An antibody Fv against ribonuclease P protein component 1

The starting design is an antibody Fv modelled on ribonuclease P protein component 1 from a Euryarchaeota archaeon, with both chains resting on a patch of loop, strand and helix. All structures and binding outcomes here are computed, not measured.

Target sequence: MSDIINLPWLSHEISITDSSDPGLIGISGKVINETRRTIEVRTRSSEIIIPKDIVTFTINSEREIVGSSVTQRPEDRIGRRYH

Starting design: VH: QVQLVQSGAEVKKPGSSVKVSCKASGYTSTKSLIHWVRQAPGQGLEWIGYIFPGVGVAEYNQKFKDKATITADESTNTAYMELSSLRSEDTAVYYCARAERNSSYWGQGTLVTVSS VL: DIQMTQSPSTLSASVGDRVTITCSASSSVRSLHWYQQKPGKAPKLLIYTASNLASGVPARFSGSGSGTEFTLTISSLQPDDFATYYCHQFYLFLQTFGQGTKVEVK

The predicted pose of the binder on its target:
Amino acid sequence: MSDIINLPWLSHEISITDSSDPGLIGISGKVINETRRTIEVRTRSSEIIIPKDIVTFTINSEREIVGSSVTQRPEDRIGRRYH
Amino acid sequence: QVQLVQSGAEVKKPGSSVKVSCKASGYTSTKSLIHWVRQAPGQGLEWIGYIFPGVGVAEYNQKFKDKATITADESTNTAYMELSSLRSEDTAVYYCARAERNSSYWGQGTLVTVSS
Amino acid sequence: DIQMTQSPSTLSASVGDRVTITCSASSSVRSLHWYQQKPGKAPKLLIYTASNLASGVPARFSGSGSGTEFTLTISSLQPDDFATYYCHQFYLFLQTFGQGTKVEVK
């Protein structure tokens, strides 16, 4: 089974499950862009840029990903070995 | 001790602009959002937007998209909010705030008064 | 837009009273917080994510609720608790505060 941490996230569902800023918890939508330190999310009515450093999230309701551990550009993250 | 210290009160004419500063001390904060909130006299709290200083990305309440510009200087741990085209209804106390998991830290507030 | 309505708008109470403040949202919210504000001072976080006590907040404060209905409770009002209380939510990137509930001495 492919690990979601090493797959493209563009167009997939993201859900923020934890954050050091509690105002970010519960944000969900489609991933429309990713940079080294950010994920851009299209929600039902808005597009926002969320910093990876301060969130824990899921992609497609799969395992939780700690955002500070994935502060790589998408092309580097997809090929990276995580432990 | 985490502290947010804002610039002093301002009196401005309609049509002008103001830039409020918010300096953080007692921590290095590449990993927190800085929020801006206002409170008009005798009124409740109104969220303006936030910035992530580590990347410089700001997000805004749609109401304030054409009014406020939020920036940060990571080297000085200072966030800024510039308000443009000031009108009398922009008279308010403006706060910066930083949220952490189980705490929030607020600046002392900056009164901006817009009058002829 | 989510409308946040607090009830009551003003509450007269005595030291020792149990105080309950409600916050109703026009649609379901996921991150609801409670703040306390005294005149001339910045707001102070009391409760985050509906029911979690913020750091340094006395145990007489508690929060409950989910979906569209949320409650802040002060089990035994103290003199330091006379203040205005705000609920706050983050929905689809629009953070909204309730209009406030002023708790004043009877």
């Amino acid at each position: 089974m492919s690990d979601i941490i090493n797959l493209p996230w563009l167009s997939h569902e993201i859900s923020i499950t934890d954050s050091s800023d509690p105002g970010l918890i519960g944000i969900s939508g489609k991933v429309i862009n990713e940079t080294r330190r950010t994920i851009e999310v299209r929600t039902r009515s808005s597009e926002i840029i969320i910093p990876k450093d301060i969130v824990t999230f899921t992609i497609n309701s799969e395992r939780e990903i700690v955002g500070s551990s994935v502060t790589q550009r998408p092309e580097d993250r997809i090929g990276r070995r995580y432990h | 001790q985490v502290q947010l210290v804002q610039s002093g009160a301002e009196v401005k004419k309609p049509g002008s602009s103001v830039k409020v500063s918010c300096k953080a001390s007692g921590y290095t904060s590449t990993k927190s959002l800085i929020h801006w909130v206002r409170q008009a006299p005798g009124q409740g709290l109104e969220w303006i937007g936030y910035i992530f200083p580590g990347v410089g990305v700001a997000e805004y309440n749609q109401k304030f998209k054409d009014k406020a510009t939020i920036t940060a200087d990571e080297s000085t741990n200072t966030a800024y909010m510039e308000l443009s085209s000031l009108r009398s209804e922009d008279t308010a106390v403006y706060y910066c705030a930083r949220a952490e998991r189980n705490s929030s830290y607020w600046g002392q507030g900056t009164l901006v008064t817009v009058s002829s | 837009d989510i409308q946040m309505t607090q009830s009551p708008s003003t509450l007269s109470a005595s030291v020792g009273d149990r105080v309950t403040i409600t916050c109703s949202a026009s649609s379901s919210v996921r991150s609801l917080h409670w703040y306390q504000q005294k005149p001339g001072k910045a707001p102070k976080l009391l409760i985050y994510t509906a029911s979690n006590l913020a750091s340094g907040v006395p145990a007489r404060f508690s929060g409950s609720g989910s979906g569209t209905e949320f409650t802040l409770t002060i089990s035994s009002l103290q003199p330091d608790d006379f203040a205005t209380y705000y609920c706050h939510q983050f929905y689809l990137f629009l953070q909204t505060f309730g209009q406030g509930t002023k708790v004043e001495v009877k």

Numbering runs sequentially along each chain. Heavy-chain Leu33 lies against target Asp21, Leu24 and Ile54, while heavy-chain His35 and Arg101 engage target Asp21 and Asp18, respectively. The light chain covers target residues around Pro22 to Ile27 and Thr43 to Ile48.

Round 1 tries heavy-chain Val55Tyr + Glu59Val with light-chain Ser31Thr. The valine touches target Arg37 and Thr38, the glutamate hydrogen-bonds to the target backbone at Ile49, and the serine does so at Pro22 and Ile25. On the matter of these replacements, predicted binding suffers. The new side chains keep some contact but none of those hydrogen bonds, a plausible cause.

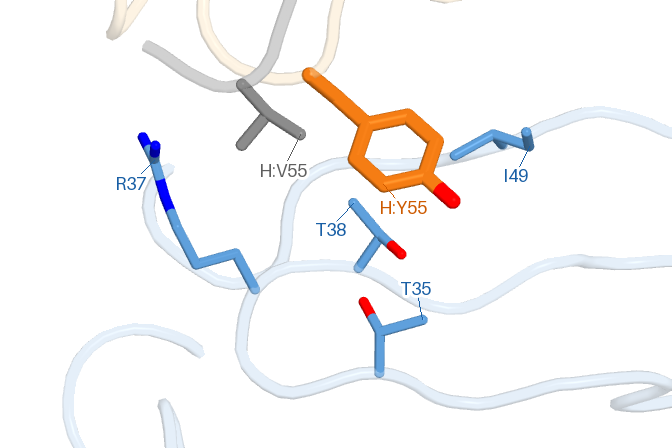
Heavy-chain Val55Tyr, with the old side chain gray, the new one orange, and target Thr35, Arg37, Thr38 and Ile49 blue. Throughout, dashed lines are the polar contacts of just the one model drawn; the text follows the consensus of the predictions, so the two can differ.

In round 2, the binder is altered by heavy-chain Leu33Val with light-chain Arg30Glu + Ser31Glu. The leucine and serine sit as described, and the arginine rests on target Gly26. The predicted grip is greatly loosened. No reliable pose emerges, so contacts cannot explain why.

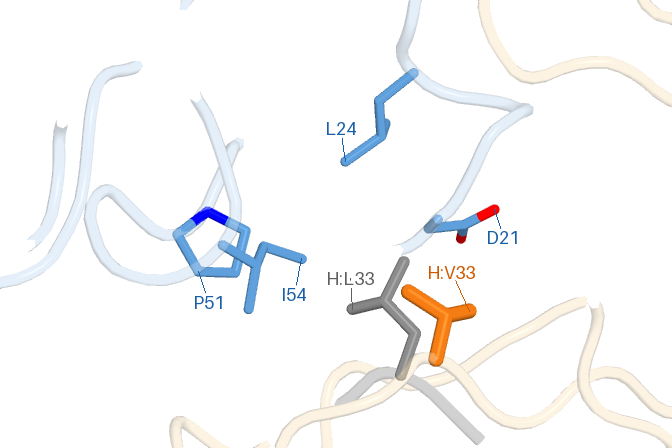
Heavy-chain Leu33Val beside target Asp21, Leu24, Pro51 and Ile54.

For round 3, let's talk about heavy-chain Asn102Lys with light-chain Leu92Gly. The asparagine has no lasting target contact, and the leucine touches target Thr43. The pair helps predicted binding and becomes the running best. The lysine finds no steady partner and the glycine grazes target Ile27, but light-chain Arg30 gains hydrogen bonds to the target backbone at Gly23 and Ile25. Removing bulk may let the light-chain loops settle differently.

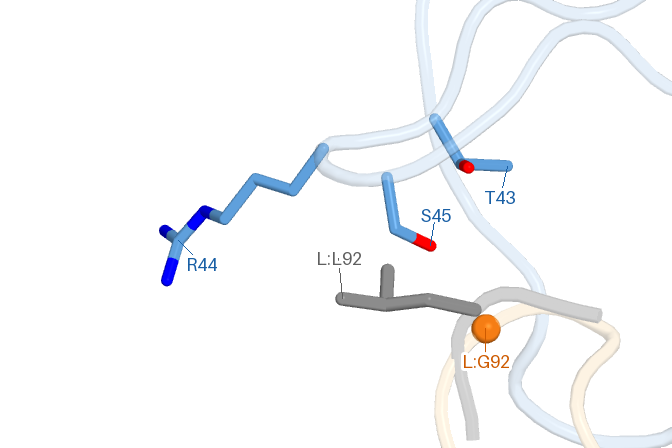
Light-chain Leu92Gly near target Thr43, Arg44 and Ser45.

Round 4 brings heavy-chain Gly54Ile + Glu59Leu with light-chain Phe90Val. The glycine's backbone bonds to target Arg37, the glutamate holds target Ile48 and Ile49, and the phenylalanine covers target Gly23. In summary, a large predicted setback. The isoleucine only brushes Arg37, and although the leucine and valine still pack, the hydrogen bond to Ile49 disappears, as do those from light-chain Arg30. Nonpolar contact seems a poor substitute here.

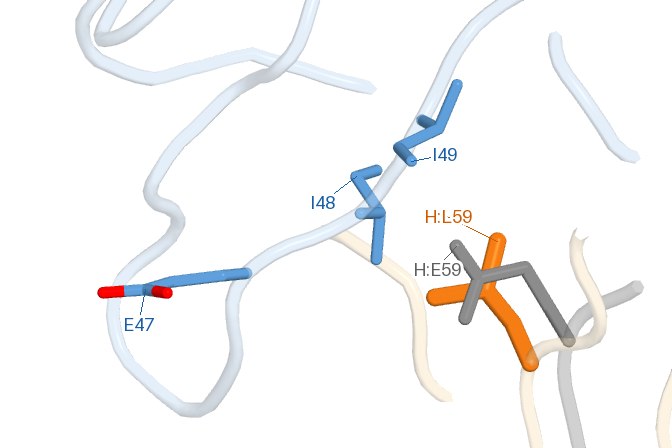
Heavy-chain Glu59Leu alongside target Glu47, Ile48 and Ile49.

Round 5 makes heavy-chain Lys31Val + His35Asn + Val57Phe. The old residues supply, respectively, a salt bridge to target Asp53, a hydrogen bond to Asp21 and packing against Ile49. As for this set, the binder is expected to bind far worse. Its placement is too uncertain to read, though removing partners of the target's aspartates could contribute.

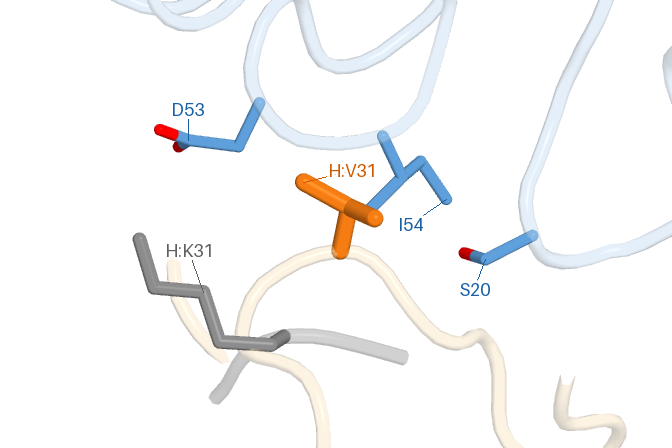
Heavy-chain Lys31Val, laid onto the earlier pose, with target Ser20, Asp53 and Ile54.

Round 6 tests heavy-chain Phe52Tyr + Ala99Thr. The phenylalanine lies on target Pro51, Asp53 and Ile54, and the alanine skims target Ser20 to Pro22. With these in place, the design is predicted to be a better binder, and both are carried forward. Tyrosine keeps the ring's contacts and adds a hydrogen bond to Asp53, while threonine packs against Pro22. These additions may outweigh hydrogen bonds lost by heavy-chain Arg101 and light-chain Arg30.

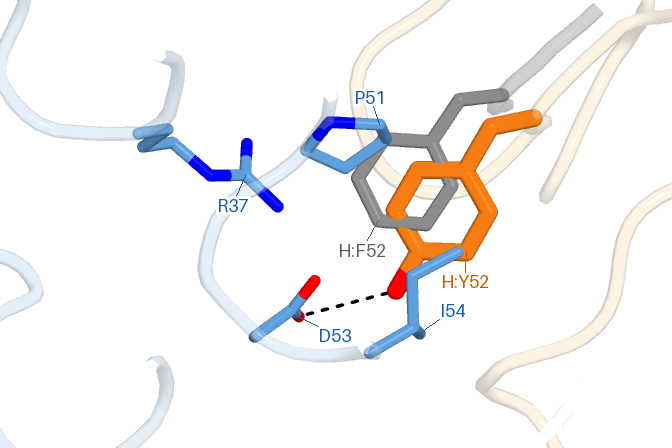
Heavy-chain Phe52Tyr among target Arg37, Pro51, Asp53 and Ile54.

Round 7 pairs heavy-chain Val57Trp with light-chain Phe93Tyr. The valine touches target Ile49; the phenylalanine touches target Ile27 and Ile48 and shares a backbone hydrogen bond with Gly23. On the matter of this pair, modelled binding suffers badly. Tryptophan reaches nothing beyond Ile49, and tyrosine trades the old contacts for target Ser46. Either larger side chain may fit awkwardly.

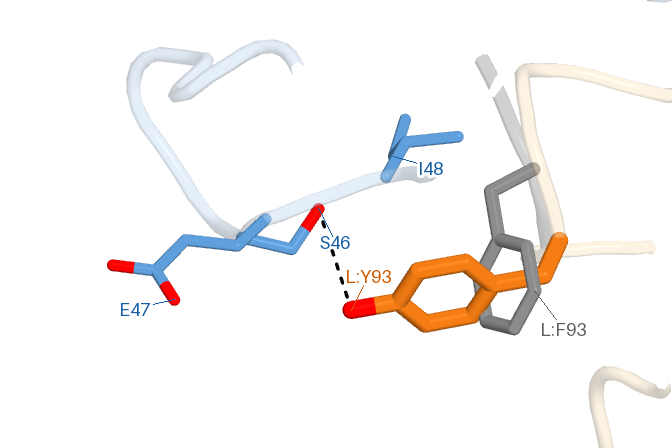
Light-chain Phe93Tyr near target Ser46, Glu47 and Ile48, with the old binder laid onto the new pose.

Round 8 alters the binder by heavy-chain Arg101Tyr with light-chain Phe90Asn. The arginine engages target Asp18 and the Ser19 backbone, and the phenylalanine covers target Pro22 and Gly23. The computed grip is much looser. Tyrosine merely grazes target Ser20, asparagine bonds to the Gly23 backbone, and the binder shifts. Heavy-chain Lys102 takes over the Asp18 salt bridge, so lost ring packing may matter more than lost charge.

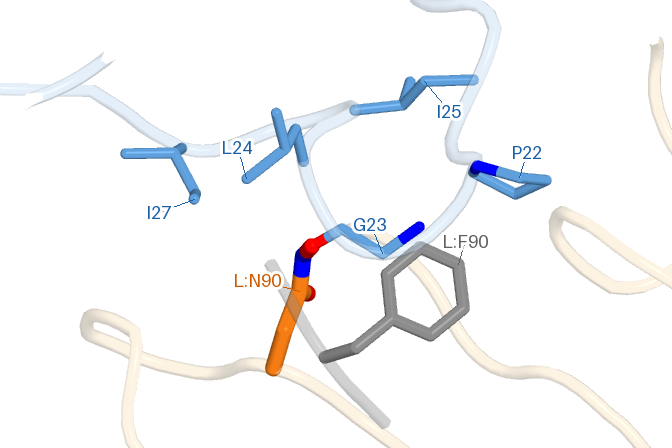
Light-chain Phe90Asn near target Pro22, Gly23 and Ile27, with the old binder laid onto the new pose.

For round 9, consider heavy-chain Tyr52Pro + Val57Arg. The tyrosine holds target Pro51, Asp53 and Ile54, and the valine meets target Ile49. The change severely hurts predicted binding. There is no dependable pose to inspect, but proline lacks the aromatic ring and hydroxyl and might distort the loop.

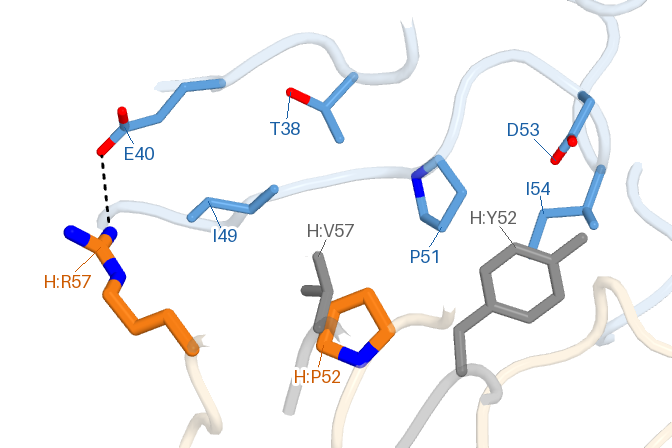
Heavy-chain Tyr52Pro + Val57Arg with target Ile49, Pro51, Asp53 and Ile54.

Round 10 combines heavy-chain Lys31Tyr with light-chain Gly92Leu. The lysine now touches target Ile54 and bonds through its backbone to target Ser20, while the glycine pairs backbones with target Ile25. The computed summary is a large setback. The binder moves, leaving the new tyrosine on target Asp53 and the leucine brushing target Ser45 and Ser46. Heavy-chain Tyr52 loses its packing on Asp53 and Ile54, suggesting that added bulk disturbs the fit.

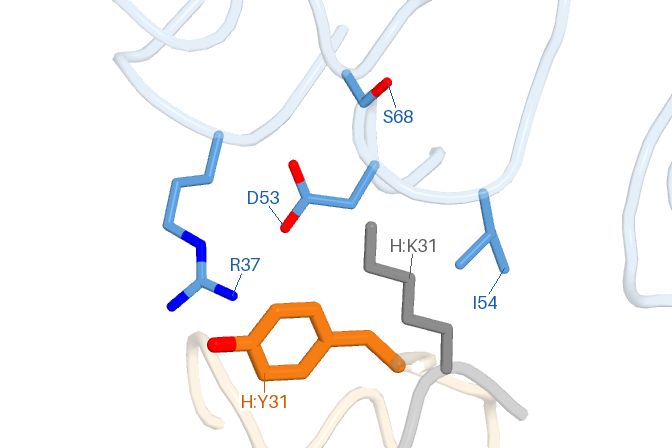
Heavy-chain Lys31Tyr beside target Arg37, Asp53, Ile54 and Ser68.

Round 11 tries heavy-chain Val57Tyr with light-chain Tyr91Val, replacing residues that touch target Ile49 and Ile25, respectively. As for these, the binder ends up far worse in prediction. The new tyrosine still meets Ile49, but the new valine has no stable contact, and light-chain Phe90 leaves target Pro22. Thinner light-chain packing and bulk at heavy-chain position 57 are both plausible causes.

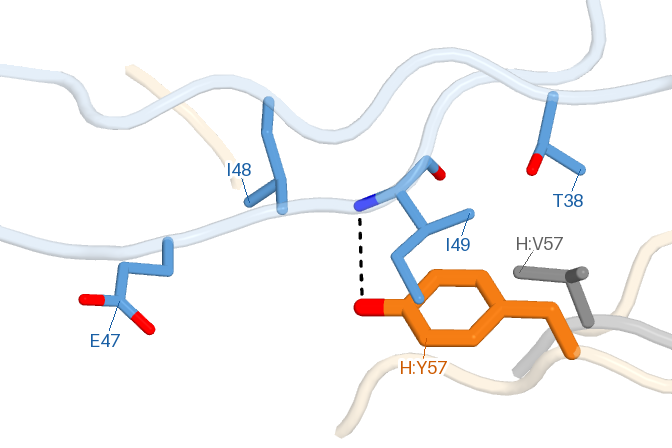
Heavy-chain Val57Tyr near target Thr38, Glu47, Ile48 and Ile49.

Round 12 makes heavy-chain Leu33Met + Glu59Leu. The old leucine sits against target Asp21, Leu24 and Ile54, and the glutamate holds target Ile48 and the Ile49 backbone. This is predicted to be a much poorer binder than the running best. Methionine rests on target Pro51 and Ile54, while the new leucine makes no steady contact. Losing the glutamate's hydrogen bond is again a likely cost.

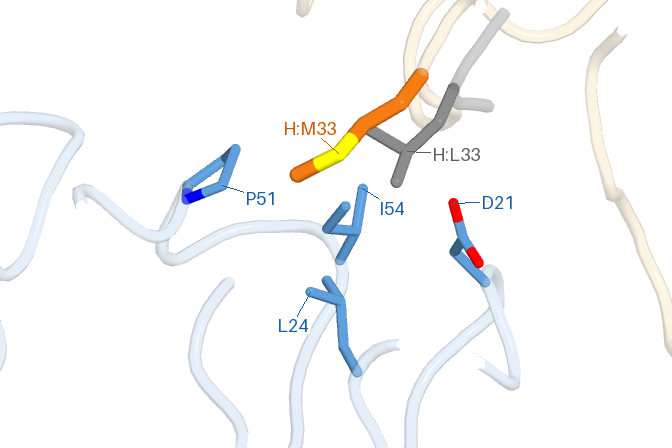
Heavy-chain Leu33Met among target Asp21, Leu24, Pro51 and Ile54.

Round 13 brings heavy-chain Gly54Lys with light-chain Ser31Asn + Phe93Asn. The glycine's backbone bonds to target Arg37, the serine now lacks a steady partner, and the phenylalanine contacts target Gly23, Ile27 and Ile48. On the matter of this trio, predicted binding improves, making it the running best. Lysine forms a salt bridge with target Asp53, and light-chain Asn31 skims target Pro22 and Ile25. Light-chain Asn93 stays against target Ile48 and hydrogen-bonds to Ser46 and the Glu47 backbone, while light-chain Tyr91 gains target Ile27, Ser28 and Thr43. Better polar pairing probably helps, though no single replacement can be credited.

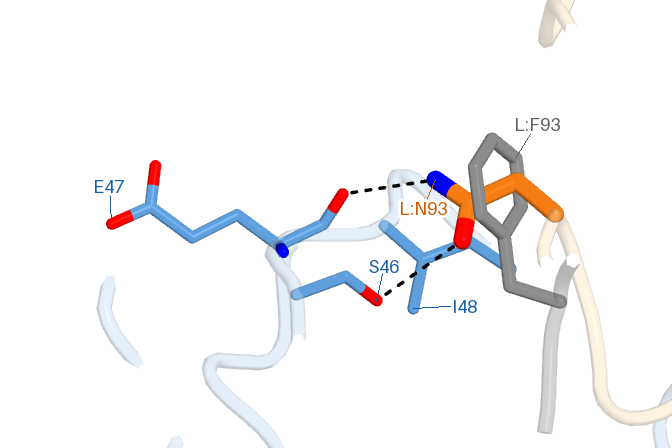
Light-chain Phe93Asn near target Ser46, Glu47 and Ile48, with the old binder laid onto the new pose.

In round 14, the binder is altered by heavy-chain Lys31Tyr with light-chain Asn31Met + Tyr91Thr. The lysine contacts target Ser20 and Ile54, and the light-chain residues sit as just described. The modelled grip loosens. The new tyrosine adds target Asp53 and methionine rests on target Pro22, but threonine only brushes target Gly23 and Ile27. Losing the light-chain tyrosine's reach may outweigh those gains.

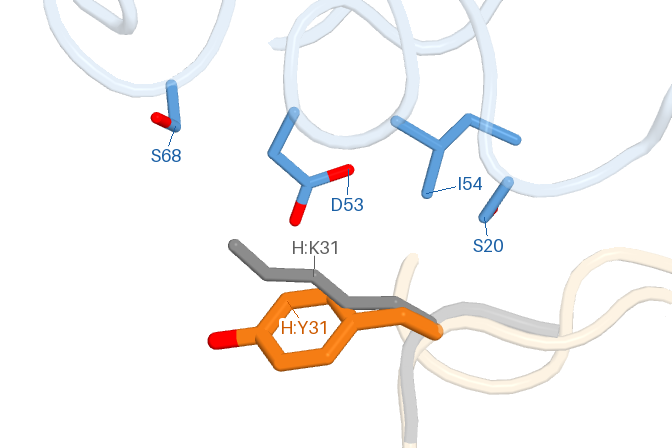
Heavy-chain Lys31Tyr with target Ser20, Asp53, Ile54 and Ser68.

For round 15, let's talk about heavy-chain Tyr50Arg with light-chain Phe90Asn + Leu94Trp. The tyrosine grazes target Leu24 and Ile48, the phenylalanine covers target Pro22 and Gly23, and the leucine touches target Ser46. The set hurts predicted binding. Arginine remains marginal, asparagine keeps only Gly23, and tryptophan finds no lasting contact. Light-chain Asn93 also loses its hydrogen bonds, suggesting an unsettled loop.

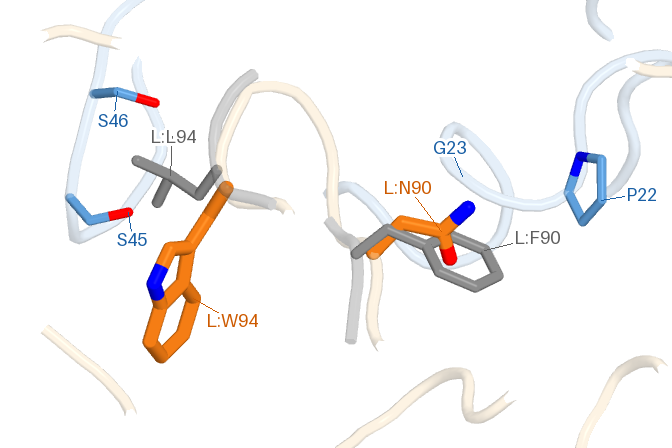
Light-chain Phe90Asn + Leu94Trp with target Pro22, Gly23, Ser45 and Ser46.

Round 16 tests heavy-chain Val57Ala + Arg101Leu. The valine touches target Ile49, and the arginine forms a salt bridge with target Asp18. In summary, the predicted change is about neutral, and the running best stays. Alanine has no steady contact and leucine just brushes target Pro22, so both old interactions appear dispensable here.

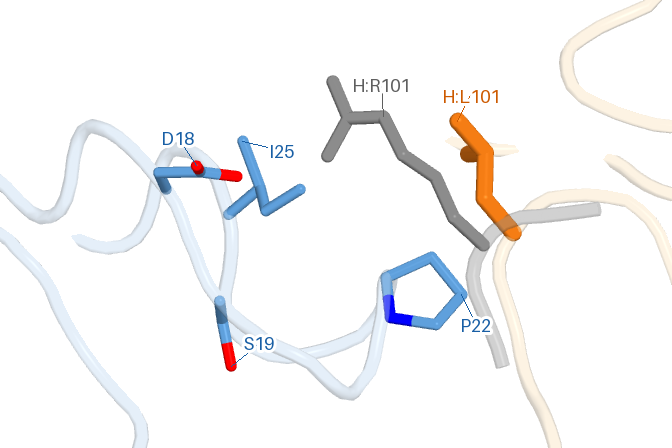
Heavy-chain Arg101Leu near target Asp18, Ser19, Pro22 and Ile25.

The overall best is the round 13 design, predicted to bind far better than the start and modelled with a confident interface. It carries heavy-chain Phe52Tyr + Gly54Lys + Ala99Thr + Asn102Lys and light-chain Ser31Asn + Leu92Gly + Phe93Asn.

Final design: VH: QVQLVQSGAEVKKPGSSVKVSCKASGYTSTKSLIHWVRQAPGQGLEWIGYIYPKVGVAEYNQKFKDKATITADESTNTAYMELSSLRSEDTAVYYCARTERKSSYWGQGTLVTVSS VL: DIQMTQSPSTLSASVGDRVTITCSASSSVRNLHWYQQKPGKAPKLLIYTASNLASGVPARFSGSGSGTEFTLTISSLQPDDFATYYCHQFYGNLQTFGQGTKVEVK

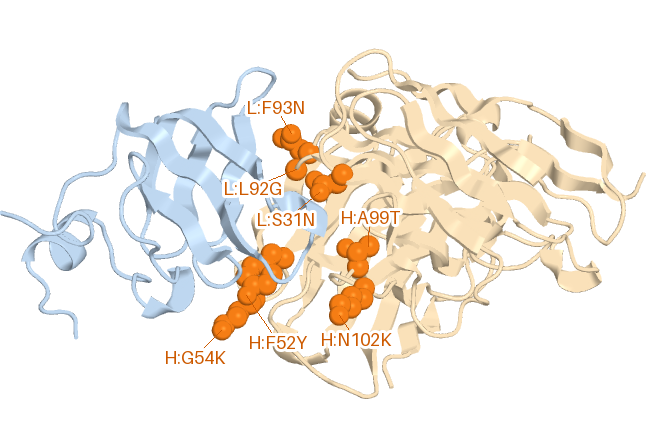
The final complex, with the target pale blue, the binder pale orange, and side chains that differ from the start as orange spheres.

Because replacements come in groups, each position's preference is an inference. On the heavy chain, the predictions favor polar partners for the target's aspartates: Tyr52 and Lys54 for target Asp53, and His35 and Thr99 for target Asp21. They also favor keeping heavy-chain Lys31 and Leu33 against target Ile54, and heavy-chain Glu59 bonded to the target's Ile49 backbone. On the light chain, they favor aromatic Phe90 and Tyr91 over target Pro22, Gly23 and Ile27, followed by tiny Gly92, with polar Asn93 and moderately sized Leu94 beside target Ser46. They disfavor bulky residues at heavy-chain position 57, nonpolar ones at heavy-chain position 59, and removing the rings at heavy-chain position 52 or light-chain positions 90 and 91.